The site on this ArsR-family transcriptional regulator from Acidobacteriota posed a problem of mixed chemistry. Acidic and basic side chains lay among aromatic rings and small helical residues, so an antibody Fv had to cover nonpolar surface while finding partners for the polar groups it buried. All structures and outcomes here were computed, and remain plausible predictions unchecked by experiment.

Target sequence: MAHAALSLDRFLHAIADPTRRRILCALREKGGCSLDKETGLCASDIEQRVKLAQPTVSHHMRILEKAGVVEAKREGHWRWYRRNEKLIAEMMRGLKGQL

Starting Fv: VH: EVQLVESGGGLVQPGGSLRLSCAASGLIDDEDYESWVRQAPGKGLEWVSVFDDDGKIYNADSVKGRFTISRDNSKNTLYLQMNSLRAEDTAVYYCARINSAFPSIVWGQGTTVTVSS VL: DIQMTQSPSSLSASVGDRVTITCRASQSIGRKLNWYQQKPGKAPKLLIYAASRLQSGVPSRFSGSGSGTDFTLTISSLQPEDFAIYYCQEDNLINGIPTFGPGTKVDIK

A model of the two together, with the target as the first chain:
């Protein structure tokens, strides 16, 4: 479908960058969430793990969130990010089907 | 980092109106919460009005129907229109911006509103 | 509506003392609680967020604990610059407006 192809293209763009892949790996680590979540990180945790300045982290997180690869969740004022594992698996299957 | 400067405080009679401004400069994140927090002389802190990161507005019961939060994104300025002022509205008014993702809160210096005959 | 209480309302302590301040919420708020320090004539300063997370630039002598309805701020060894008013603030946002506790004044003995 044309919609599925556009979603796959956005996914591929989101994961093509090495820094965004490092962020995704950091988001898989258990016990790293500053909001006491099993997985997922705040932006400041991401900044510390990938050693990038806040504007750069914000830029990458917007790309990942817009593609649906990460989800932003809120606990009070504070938000944390986690991987959208269902979408990632779906996109990887779609990619395999096009090769 | 963002910097906040409040203005518009002053002396006003009961029943009067004032409009507070909060100018933001520096590294502004459009996902921030924007809010007004007040502190009456010798008293604690009270959150009075909030713009959340989705643009939804919340007001404390003590000010509902009298205070209106608004913003002008082209000027990076937050406003608080205060109508039907009462003596108990006398306070220092702070604006605050909360960055939910990085977690941080930044405050202005405060502006004083005195409601007195 | 969430009611917040703090105990004690004030205390006197000496430099080097261990100081403990408690905060209670009228209903469970999980870990959605922040601690602020305020000095005279200044805006509040965030110390602790999400019950136990130390804000950047805050000395490690400050710590927070608790969940549900009961929360504690501890200063392990009071310093001269720690004489201030400390506020807890619930962050549950049920009605979109957070509530501060009434404050705890820490004075020099």
């Amino acid at each position: 479908m044309a919609h599925a192809a556009l979603s796959l293209d956005r996914f591929l763009h989101a994961i093509a960058d090495p820094t965004r892949r490092r962020i995704l790996c950091a988001l898989r680590e258990k016990g790293g969430c500053s909001l006491d979540k099993e997985t997922g990180l705040c932006a400041s945790d991401i900044e510390q793990r990938v050693k990038l300045a806040q504007p750069t982290v914000s830029h990458h997180m917007r790309i990942l969130e817009k593609a649906g690869v990460v989800e932003a969740k809120r606990e009070g004022h504070w938000r944390w990010y986690r991987r959208n594992e269902k979408l990632i698996a779906e996109m990887m299957r779609g990619l395999k089907g096009q090769l | 980092e963002v910097q906040l400067v409040e203005s518009g405080g002053g002396l006003v009679q009961p029943g009067g109106s004032l409009r507070l401004s909060c100018a933001a400069s520096g590294l502004i994140d459009d996902e921030d919460y924007e809010s007004w927090v007040r502190q009456a002389p010798g008293k604690g802190l009270e959150w009075v009005s909030v713009f959340d990161d989705d643009g939804k507005i919340y007001n404390a019961d003590s000010v509902k129907g009298r205070f209106t939060i608004s913003r002008d994104n082209s000027k990076n300025t937050l406003y608080l229109q205060m109508n039907s002022l009462r003596a108990e509205d006398t306070a220092v008014y702070y604006c605050a911006r909360i960055n939910s993702a990085f977690p941080s809160i930044v405050w202005g210096q405060g502006t004083t509103v005195t409601v007195s005959s | 509506d969430i009611q917040m209480t703090q105990s004690p309302s004030s205390l006197s302590a000496s430099v080097g003392d261990r100081v403990t301040i408690t905060c209670r919420a009228s209903q469970s708020i999980g870990r959605k609680l922040n601690w602020y320090q305020q000095k005279p004539g200044k805006a509040p300063k965030l110390l602790i967020y999400a019950a136990s997370r130390l804000q950047s630039g805050v000395p490690s002598r400050f710590s927070g604990s608790g969940s549900g309805t009961d929360f504690t701020l501890t200063i392990s060894s009071l310093q001269p610059e720690d004489f201030a008013i400390y506020y807890c603030q619930e962050d549950n946002l049920i009605n979109g407006i957070p509530t501060f506790g009434p404050g705890t004044k820490v004075d020099i003995k």

Numbering is sequential along each chain, and residues without a VH or VL label belong to the target. At the start, CDR-H3 lay between the helical surface around Ala43 and Gln54 and the stretch from His77 to Arg79. Each candidate was compared with the parent sequence, the best design up to that point.

## Candidate 1

With VH F102Y and VL N34I, predicted binding suffered. VH Phe102, in CDR-H3, had packed against Ala43, Ser44, Glu47 and Gln54, while VL Asn34, in CDR-L1, had touched and hydrogen-bonded to Trp78. The candidate could not be placed reliably on the target. An added hydroxyl may have crowded the first site, and isoleucine's side chain could not hydrogen-bond at the second. Neither mutation was kept.

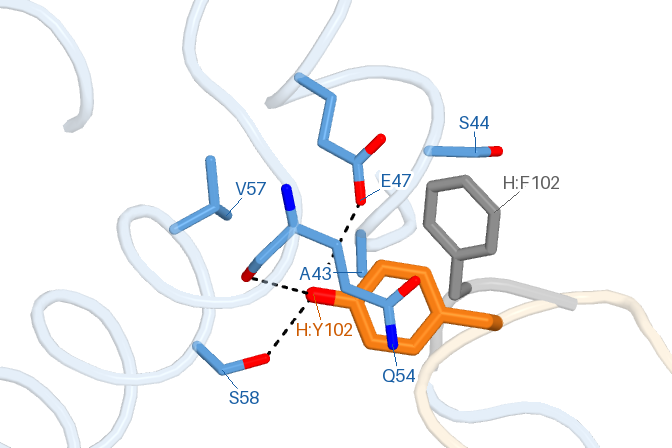
VH F102Y is shown with Ala43, Ser44, Glu47 and Gln54, with the old side chain gray, the new one orange and target residues blue. Throughout, dashed lines are the polar contacts of just the one model drawn; the discussion ignores those that don't recur across predictions.

## Candidate 2

As far as predicted binding went, VH I98W with VH S100D was detrimental. In CDR-H3, VH Ile98 had rested on His77 and Trp78, and VH Ser100 had hydrogen-bonded to the backbones of His77 and Arg79. No dependable pose emerged. Either a bulky indole or a charge close to the target's backbone could have disturbed the fit, and both were dropped.

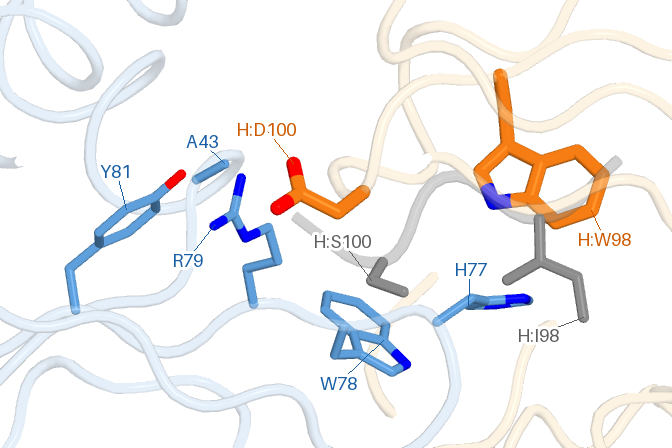
VH I98W and VH S100D are shown with His77, Trp78 and Arg79.

## Candidate 3

When the binder carried VH N99I and VL D91S, its predicted affinity fell. VH Asn99, in CDR-H3, had only grazed Gln54 and Trp78. VL Asp91, in CDR-L3, had packed against Gly76 and His77 and hydrogen-bonded to His77 and Trp78. The new binding geometry was uncertain. Serine may have been too short to maintain those bonds, though its effect was not isolated. The parent sequence stood.

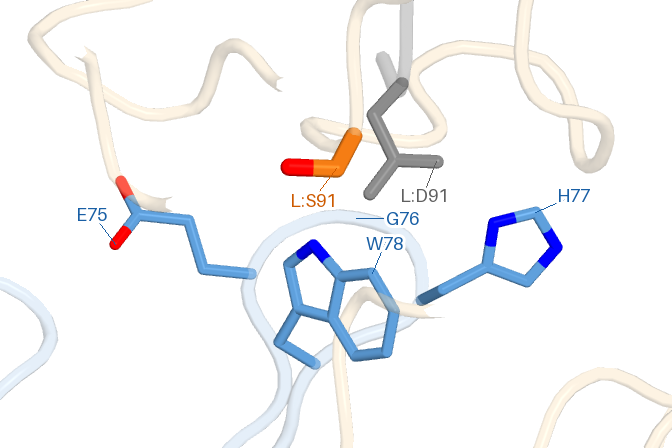
VL D91S is overlaid on the earlier design's pose, near Gly76, His77 and Trp78.

## Candidate 4

VH E31Y with VH P103E greatly strengthened predicted binding. In CDR-H3, VH Glu103 kept the proline's packing on Cys42 and Trp78 and added a hydrogen bond to Ser44, which proline's side chain could not make. In CDR-H1, VH Tyr31 gave up the glutamate's salt bridge to Arg79 and found no stable contact.

Nearby, VH Asp30 engaged Ser58 and Arg62, and VH Tyr33 gained a hydrogen bond to His77. The benefit may therefore have been spread across the interface. Both mutations entered the parent sequence.

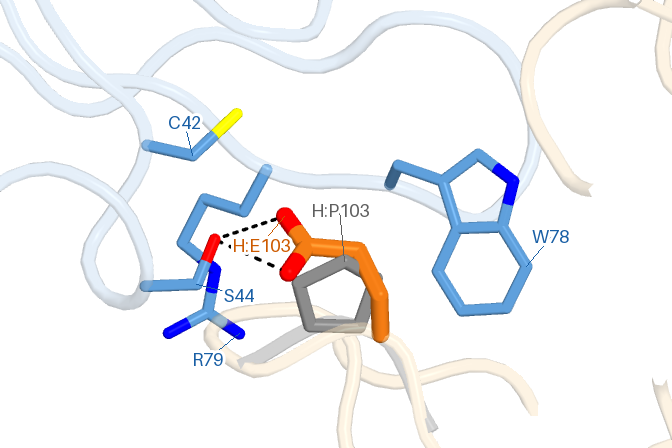
VH P103E is shown with Cys42, Ser44 and Trp78.

## Candidate 5

The variant VH S100A was predicted to be affinity-enhancing. Alanine kept the backbone-to-backbone hydrogen bond with Arg79 but gave up serine's bond to the His77 backbone and its packing on Trp78. VH Tyr31 settled against Arg79, while VH Asp30 lost its bond to Ser58, VH Tyr33 its bond to His77, and VL Asn34 its packing on Trp78.

These contacts did not readily explain the gain. A methyl group may simply have been cheaper to bury than a hydroxyl. The mutation was carried forward.

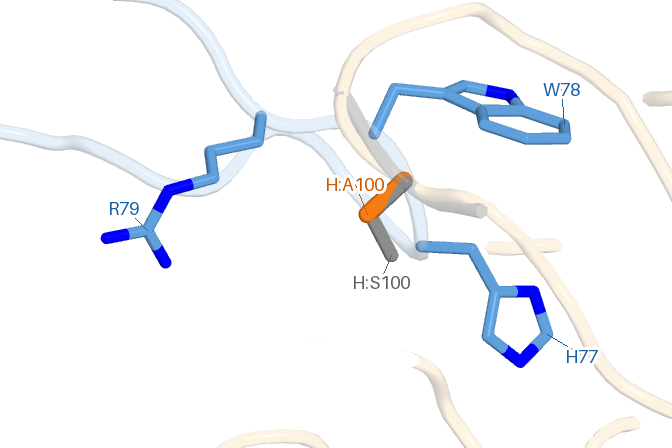
VH S100A is shown with His77, Trp78 and Arg79.

## Candidate 6

The predicted outcome of VH F102L was a large loss of binding. The phenyl ring had by then covered Val57 as well as Ala43, Ser44, Glu47 and Gln54, and with leucine the complex had no well-defined arrangement. Because this mutation came alone, it suggested that hydrophobicity was not enough and that the ring's size and flat shape mattered. VH Phe102 stayed.

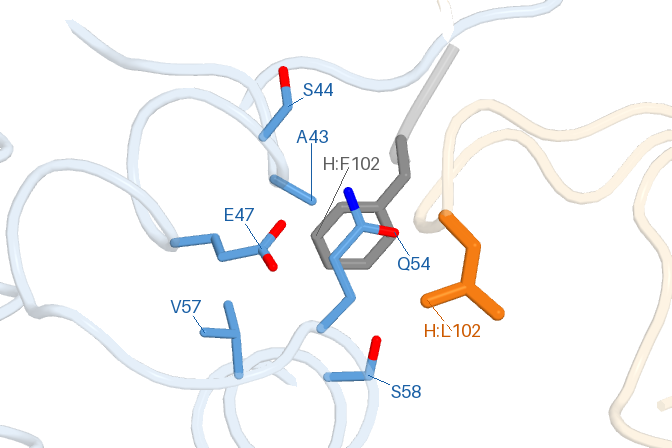
VH F102L is shown with Ala43, Ser44, Glu47, Gln54 and Val57.

## Candidate 7

With VH A100D and VL R31N, predicted binding suffered badly. VH Ala100 had paired with the Arg79 backbone, and VL Arg31, in CDR-L1, had formed a salt bridge with Asp36. No trustworthy pose was found. Neutral asparagine could not replace that ion pair, and aspartate may have been costly to bury at VH position 100, as in candidate 2. Both mutations were discarded.

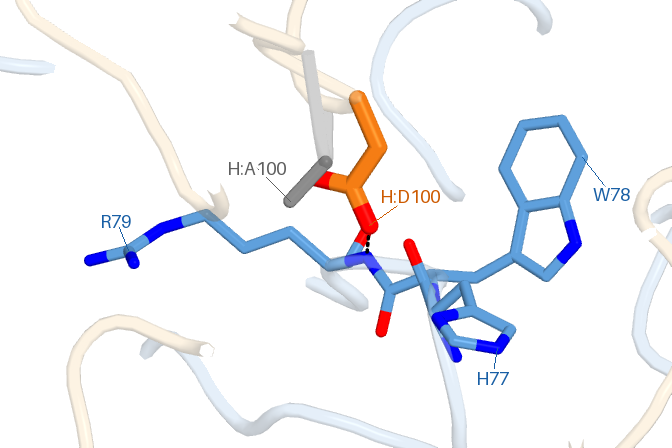
VH A100D is shown with His77, Trp78 and Arg79.

## Candidate 8

For predicted binding, VH A101Q with VL K32D was beneficial. VH Ala101, in CDR-H3, had made a backbone hydrogen bond with Ser44. Glutamine instead packed against Ala43 and Ser58 and hydrogen-bonded to Ser58 and Tyr81, its long neutral side chain apparently suiting these hydroxyls.

VL Asp32, in CDR-L1, touched Glu75 as lysine had, but now brought like charges together. VH Leu27 also lost contact with Pro55, and VH Phe102 with Glu47. The glutamine was the likelier source of the gain, though it was not tested alone. Both mutations joined the parent sequence.

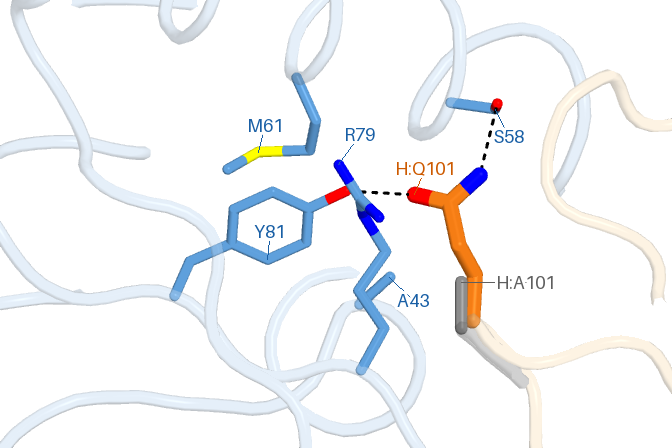
VH A101Q is shown with Ala43, Ser58 and Tyr81.

## Candidate 9

When the binder carried VH N99M and VL R53Q, its expected affinity fell. VH Met99 remained as marginal to the interface as the asparagine had been. In CDR-L2, VL Gln53 still touched Ser34 but lacked arginine's hydrogen bond to its backbone.

The salt bridge from VL Arg31 to Asp36 and the packing of VH Phe102 on Val57 also disappeared. These losses apparently outweighed new VH contacts with Pro55, Ser58 and Tyr81, and the parent sequence was retained.

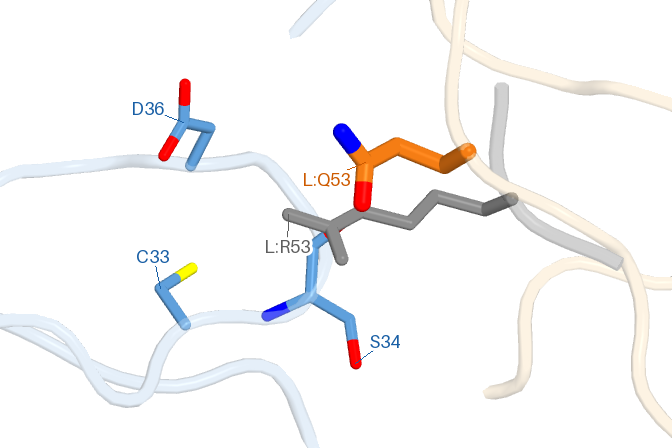
VL R53Q is shown with Cys33, Ser34 and Asp36.

## Candidate 10

VH Y31M with VH Y33S, both in CDR-H1, greatly weakened modelled binding. VH Met31 still lay against Arg79, as tyrosine had, but VH Ser33 scarcely reached His77, which the larger ring had covered. Uncovering His77 was the more visible cost, although methionine may also have been a poorer partner for arginine's flat guanidinium group. Both tyrosines were kept.

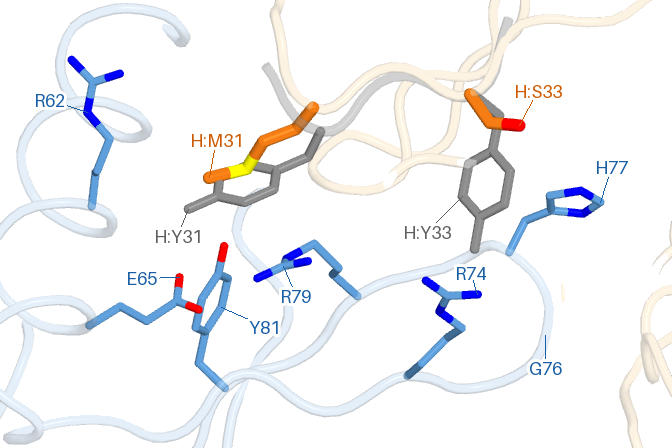
VH Y31M and VH Y33S are shown with Arg62, His77 and Arg79.

## Candidate 11

The variant combining VH S104P and VL R53K was predicted to be strongly affinity-lowering. VH Ser104 had only brushed Trp78, whereas VL Arg53 had packed on Ser34 and bonded to its backbone. The candidate's placement was unresolved. Proline may have distorted CDR-H3, and lysine kept the charge without arginine's hydrogen-bonding geometry. Neither mutation was adopted.

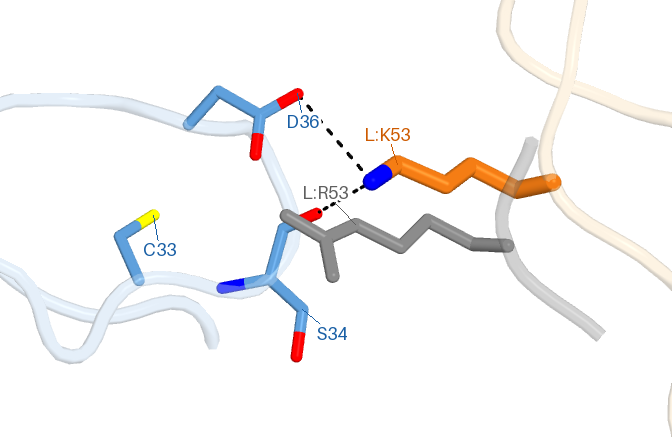
VL R53K is shown with Cys33, Ser34 and Asp36.

## Candidate 12

The computed outcome of VH Q101F with VH F102T was a large loss of binding. The pair removed both the amide that bonded to Ser58 and Tyr81 and the ring that lay on Ala43, Ser44, Gln54 and Val57. No convincing complex resulted. An aromatic ring one position earlier apparently could not compensate, and the parent sequence stood.

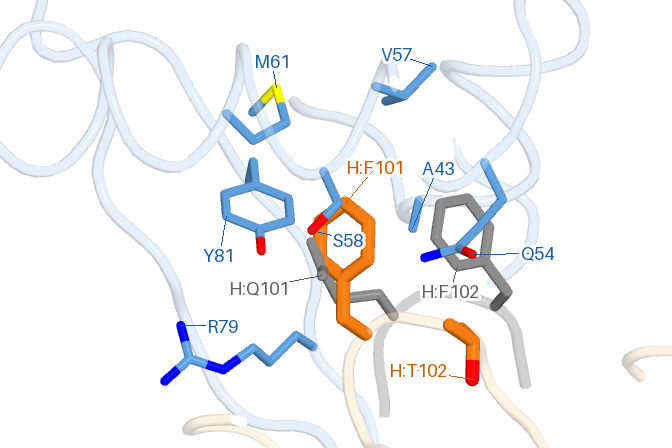
VH Q101F and VH F102T are shown with Ala43, Gln54, Val57, Ser58 and Tyr81.

## Candidate 13

With VH D53E and VL R53Y, predicted binding suffered. In CDR-H2, VH Glu53 preserved the aspartate's salt bridges to Arg74 and Arg79 and added packing on Arg74. VL Tyr53 stayed against Ser34 but exchanged the bond to its backbone for one to Asp36.

The contacts alone gave no clear reason for the decline. Losing the Ser34 bond, as in candidate 9, or a positive charge near Asp36 may have contributed. Both mutations were dropped.

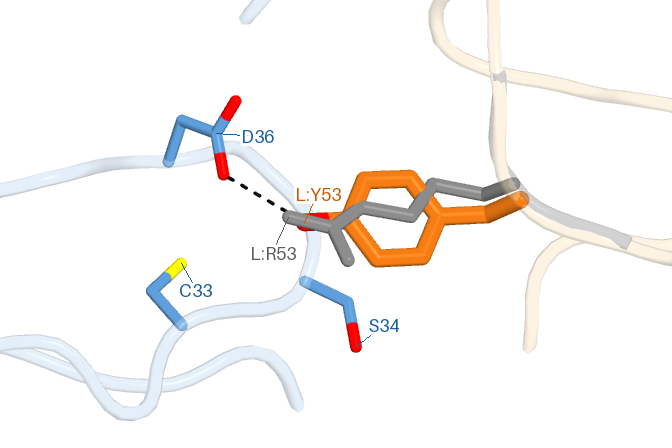
VL R53Y is shown with Cys33, Ser34 and Asp36.

## Candidate 14

As far as modelled binding went, VH S104G with VL N34R was highly detrimental. Both original residues had only skimmed Trp78, so lost contacts hardly explained why the pose became unreliable. Glycine may have loosened CDR-H3, or arginine may have been too large for the space beside Trp78. The parent sequence was unchanged.

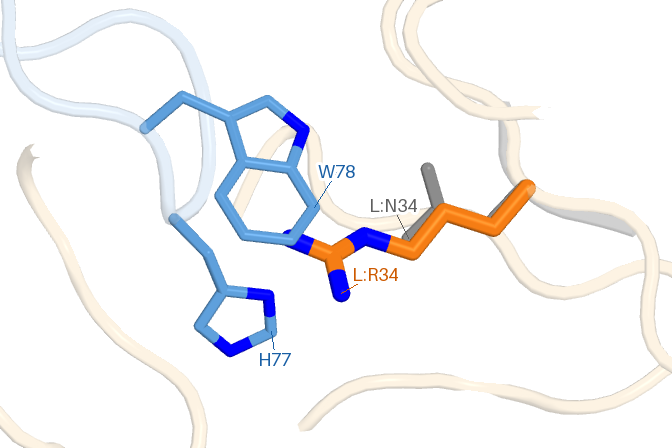
VL N34R is overlaid on the earlier design's pose, near His77 and Trp78.

## Candidate 15

When the binder carried VH F102Y and VL Y49T, its predicted affinity fell sharply. VH Phe102 had filled its helical patch, and VL Tyr49, a framework residue, had packed against Trp78. The candidate had no credible pose. Threonine offered much less surface to the indole, and tyrosine's hydroxyl may again have fitted poorly at VH position 102, though it was never tried alone. Neither mutation was kept.

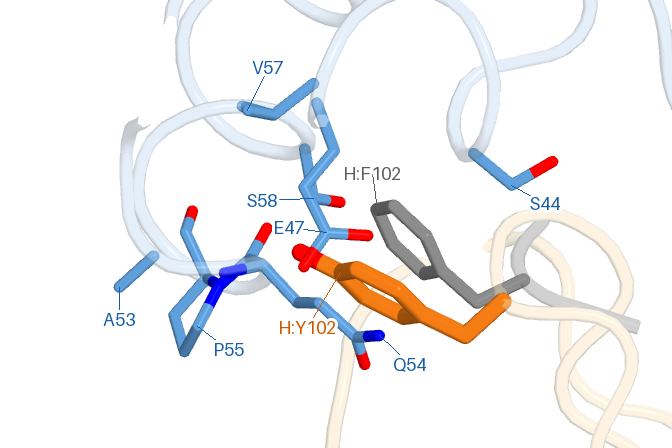
VH F102Y is overlaid on the earlier design's pose, near Ser44, Glu47, Gln54 and Val57.

## Candidate 16

VH E34M with VL N92T strengthened predicted binding. Neither position, in CDR-H1 and CDR-L3 respectively, made steady contact with the target before or after. Elsewhere, VH Asp29 gained a salt bridge to Arg62 and VH Tyr31 packed against the same residue, while VL Pro98 lost contact with His77. The effect was presumably indirect, perhaps through better support of the loops. Both mutations were carried forward.

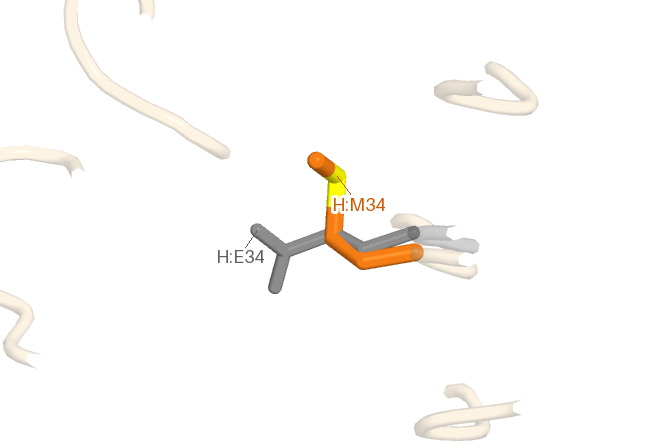
VH E34M is shown with no target residue close enough to be drawn.

## Candidate 17

The variant VL D91E was predicted to be roughly affinity-preserving. Glutamate kept the packing on Gly76 and His77 and a hydrogen bond to His77. It gave up the bond to the His77 backbone but touched and hydrogen-bonded to Trp78, while VL Leu46 lost its contact with that ring. The exchanges seemed to balance, suggesting room for either acid. The parent sequence kept aspartate.

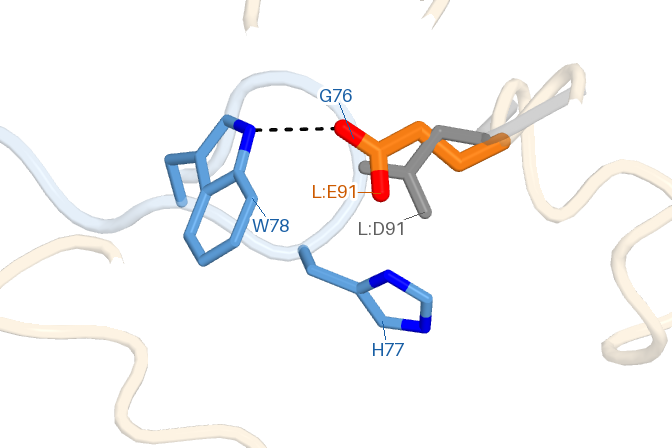
VL D91E is shown with Gly76, His77 and Trp78.

## What the predictions favored

Candidate 16 was the best design overall, with a confidently modelled interface and far better predicted binding than the start. It carried E31Y, E34M, S100A, A101Q and P103E in VH, and K32D and N92T in VL.

Final Fv: VH: EVQLVESGGGLVQPGGSLRLSCAASGLIDDYDYMSWVRQAPGKGLEWVSVFDDDGKIYNADSVKGRFTISRDNSKNTLYLQMNSLRAEDTAVYYCARINAQFESIVWGQGTTVTVSS VL: DIQMTQSPSSLSASVGDRVTITCRASQSIGRDLNWYQQKPGKAPKLLIYAASRLQSGVPSRFSGSGSGTDFTLTISSLQPEDFAIYYCQEDTLINGIPTFGPGTKVDIK

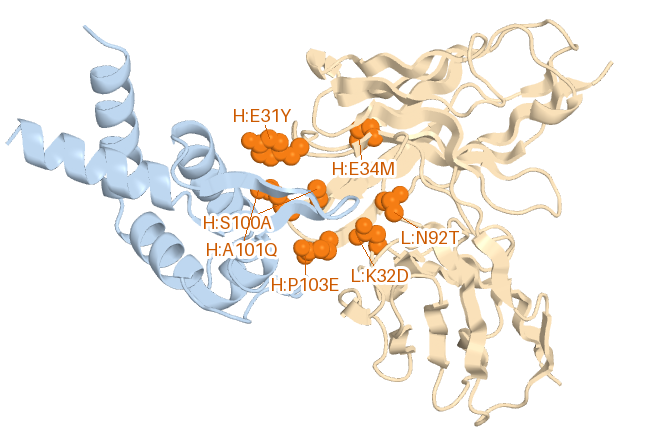
The final complex is shown with the target pale blue, the binder pale orange and the side chains that differ from the start as orange spheres.

The predictions favored a CDR-H3 with a small, uncharged residue at VH 100 beside the Arg79 backbone, glutamine at VH 101 reaching Ser58 and Tyr81, phenylalanine at VH 102 on the helical patch, and glutamate at VH 103 bonding to Ser44. His77 and Trp78 were best enclosed by nonpolar and aromatic side chains, namely VH Tyr33, VH Ile98, VL Leu46, VL Tyr49 and VL Leu93, with either acid at VL 91.

Around this core, the favored design matched Arg62, Arg74 and Arg79 with aspartates at VH 29, 53 and 54, and laid VH Tyr31 against Arg62 and Arg79 with a hydrogen bond to Glu65. VL Arg31 paired with Asp36, and VL Arg53 held the Ser34 backbone.

The clearest change to avoid was replacing VH Phe102. Aspartate at VH 100, smaller residues in place of the tyrosines at VH 33 and VL 49, and substitutions at VH 104, VL 34 or VL 53 also accompanied predicted losses, though always alongside a second mutation.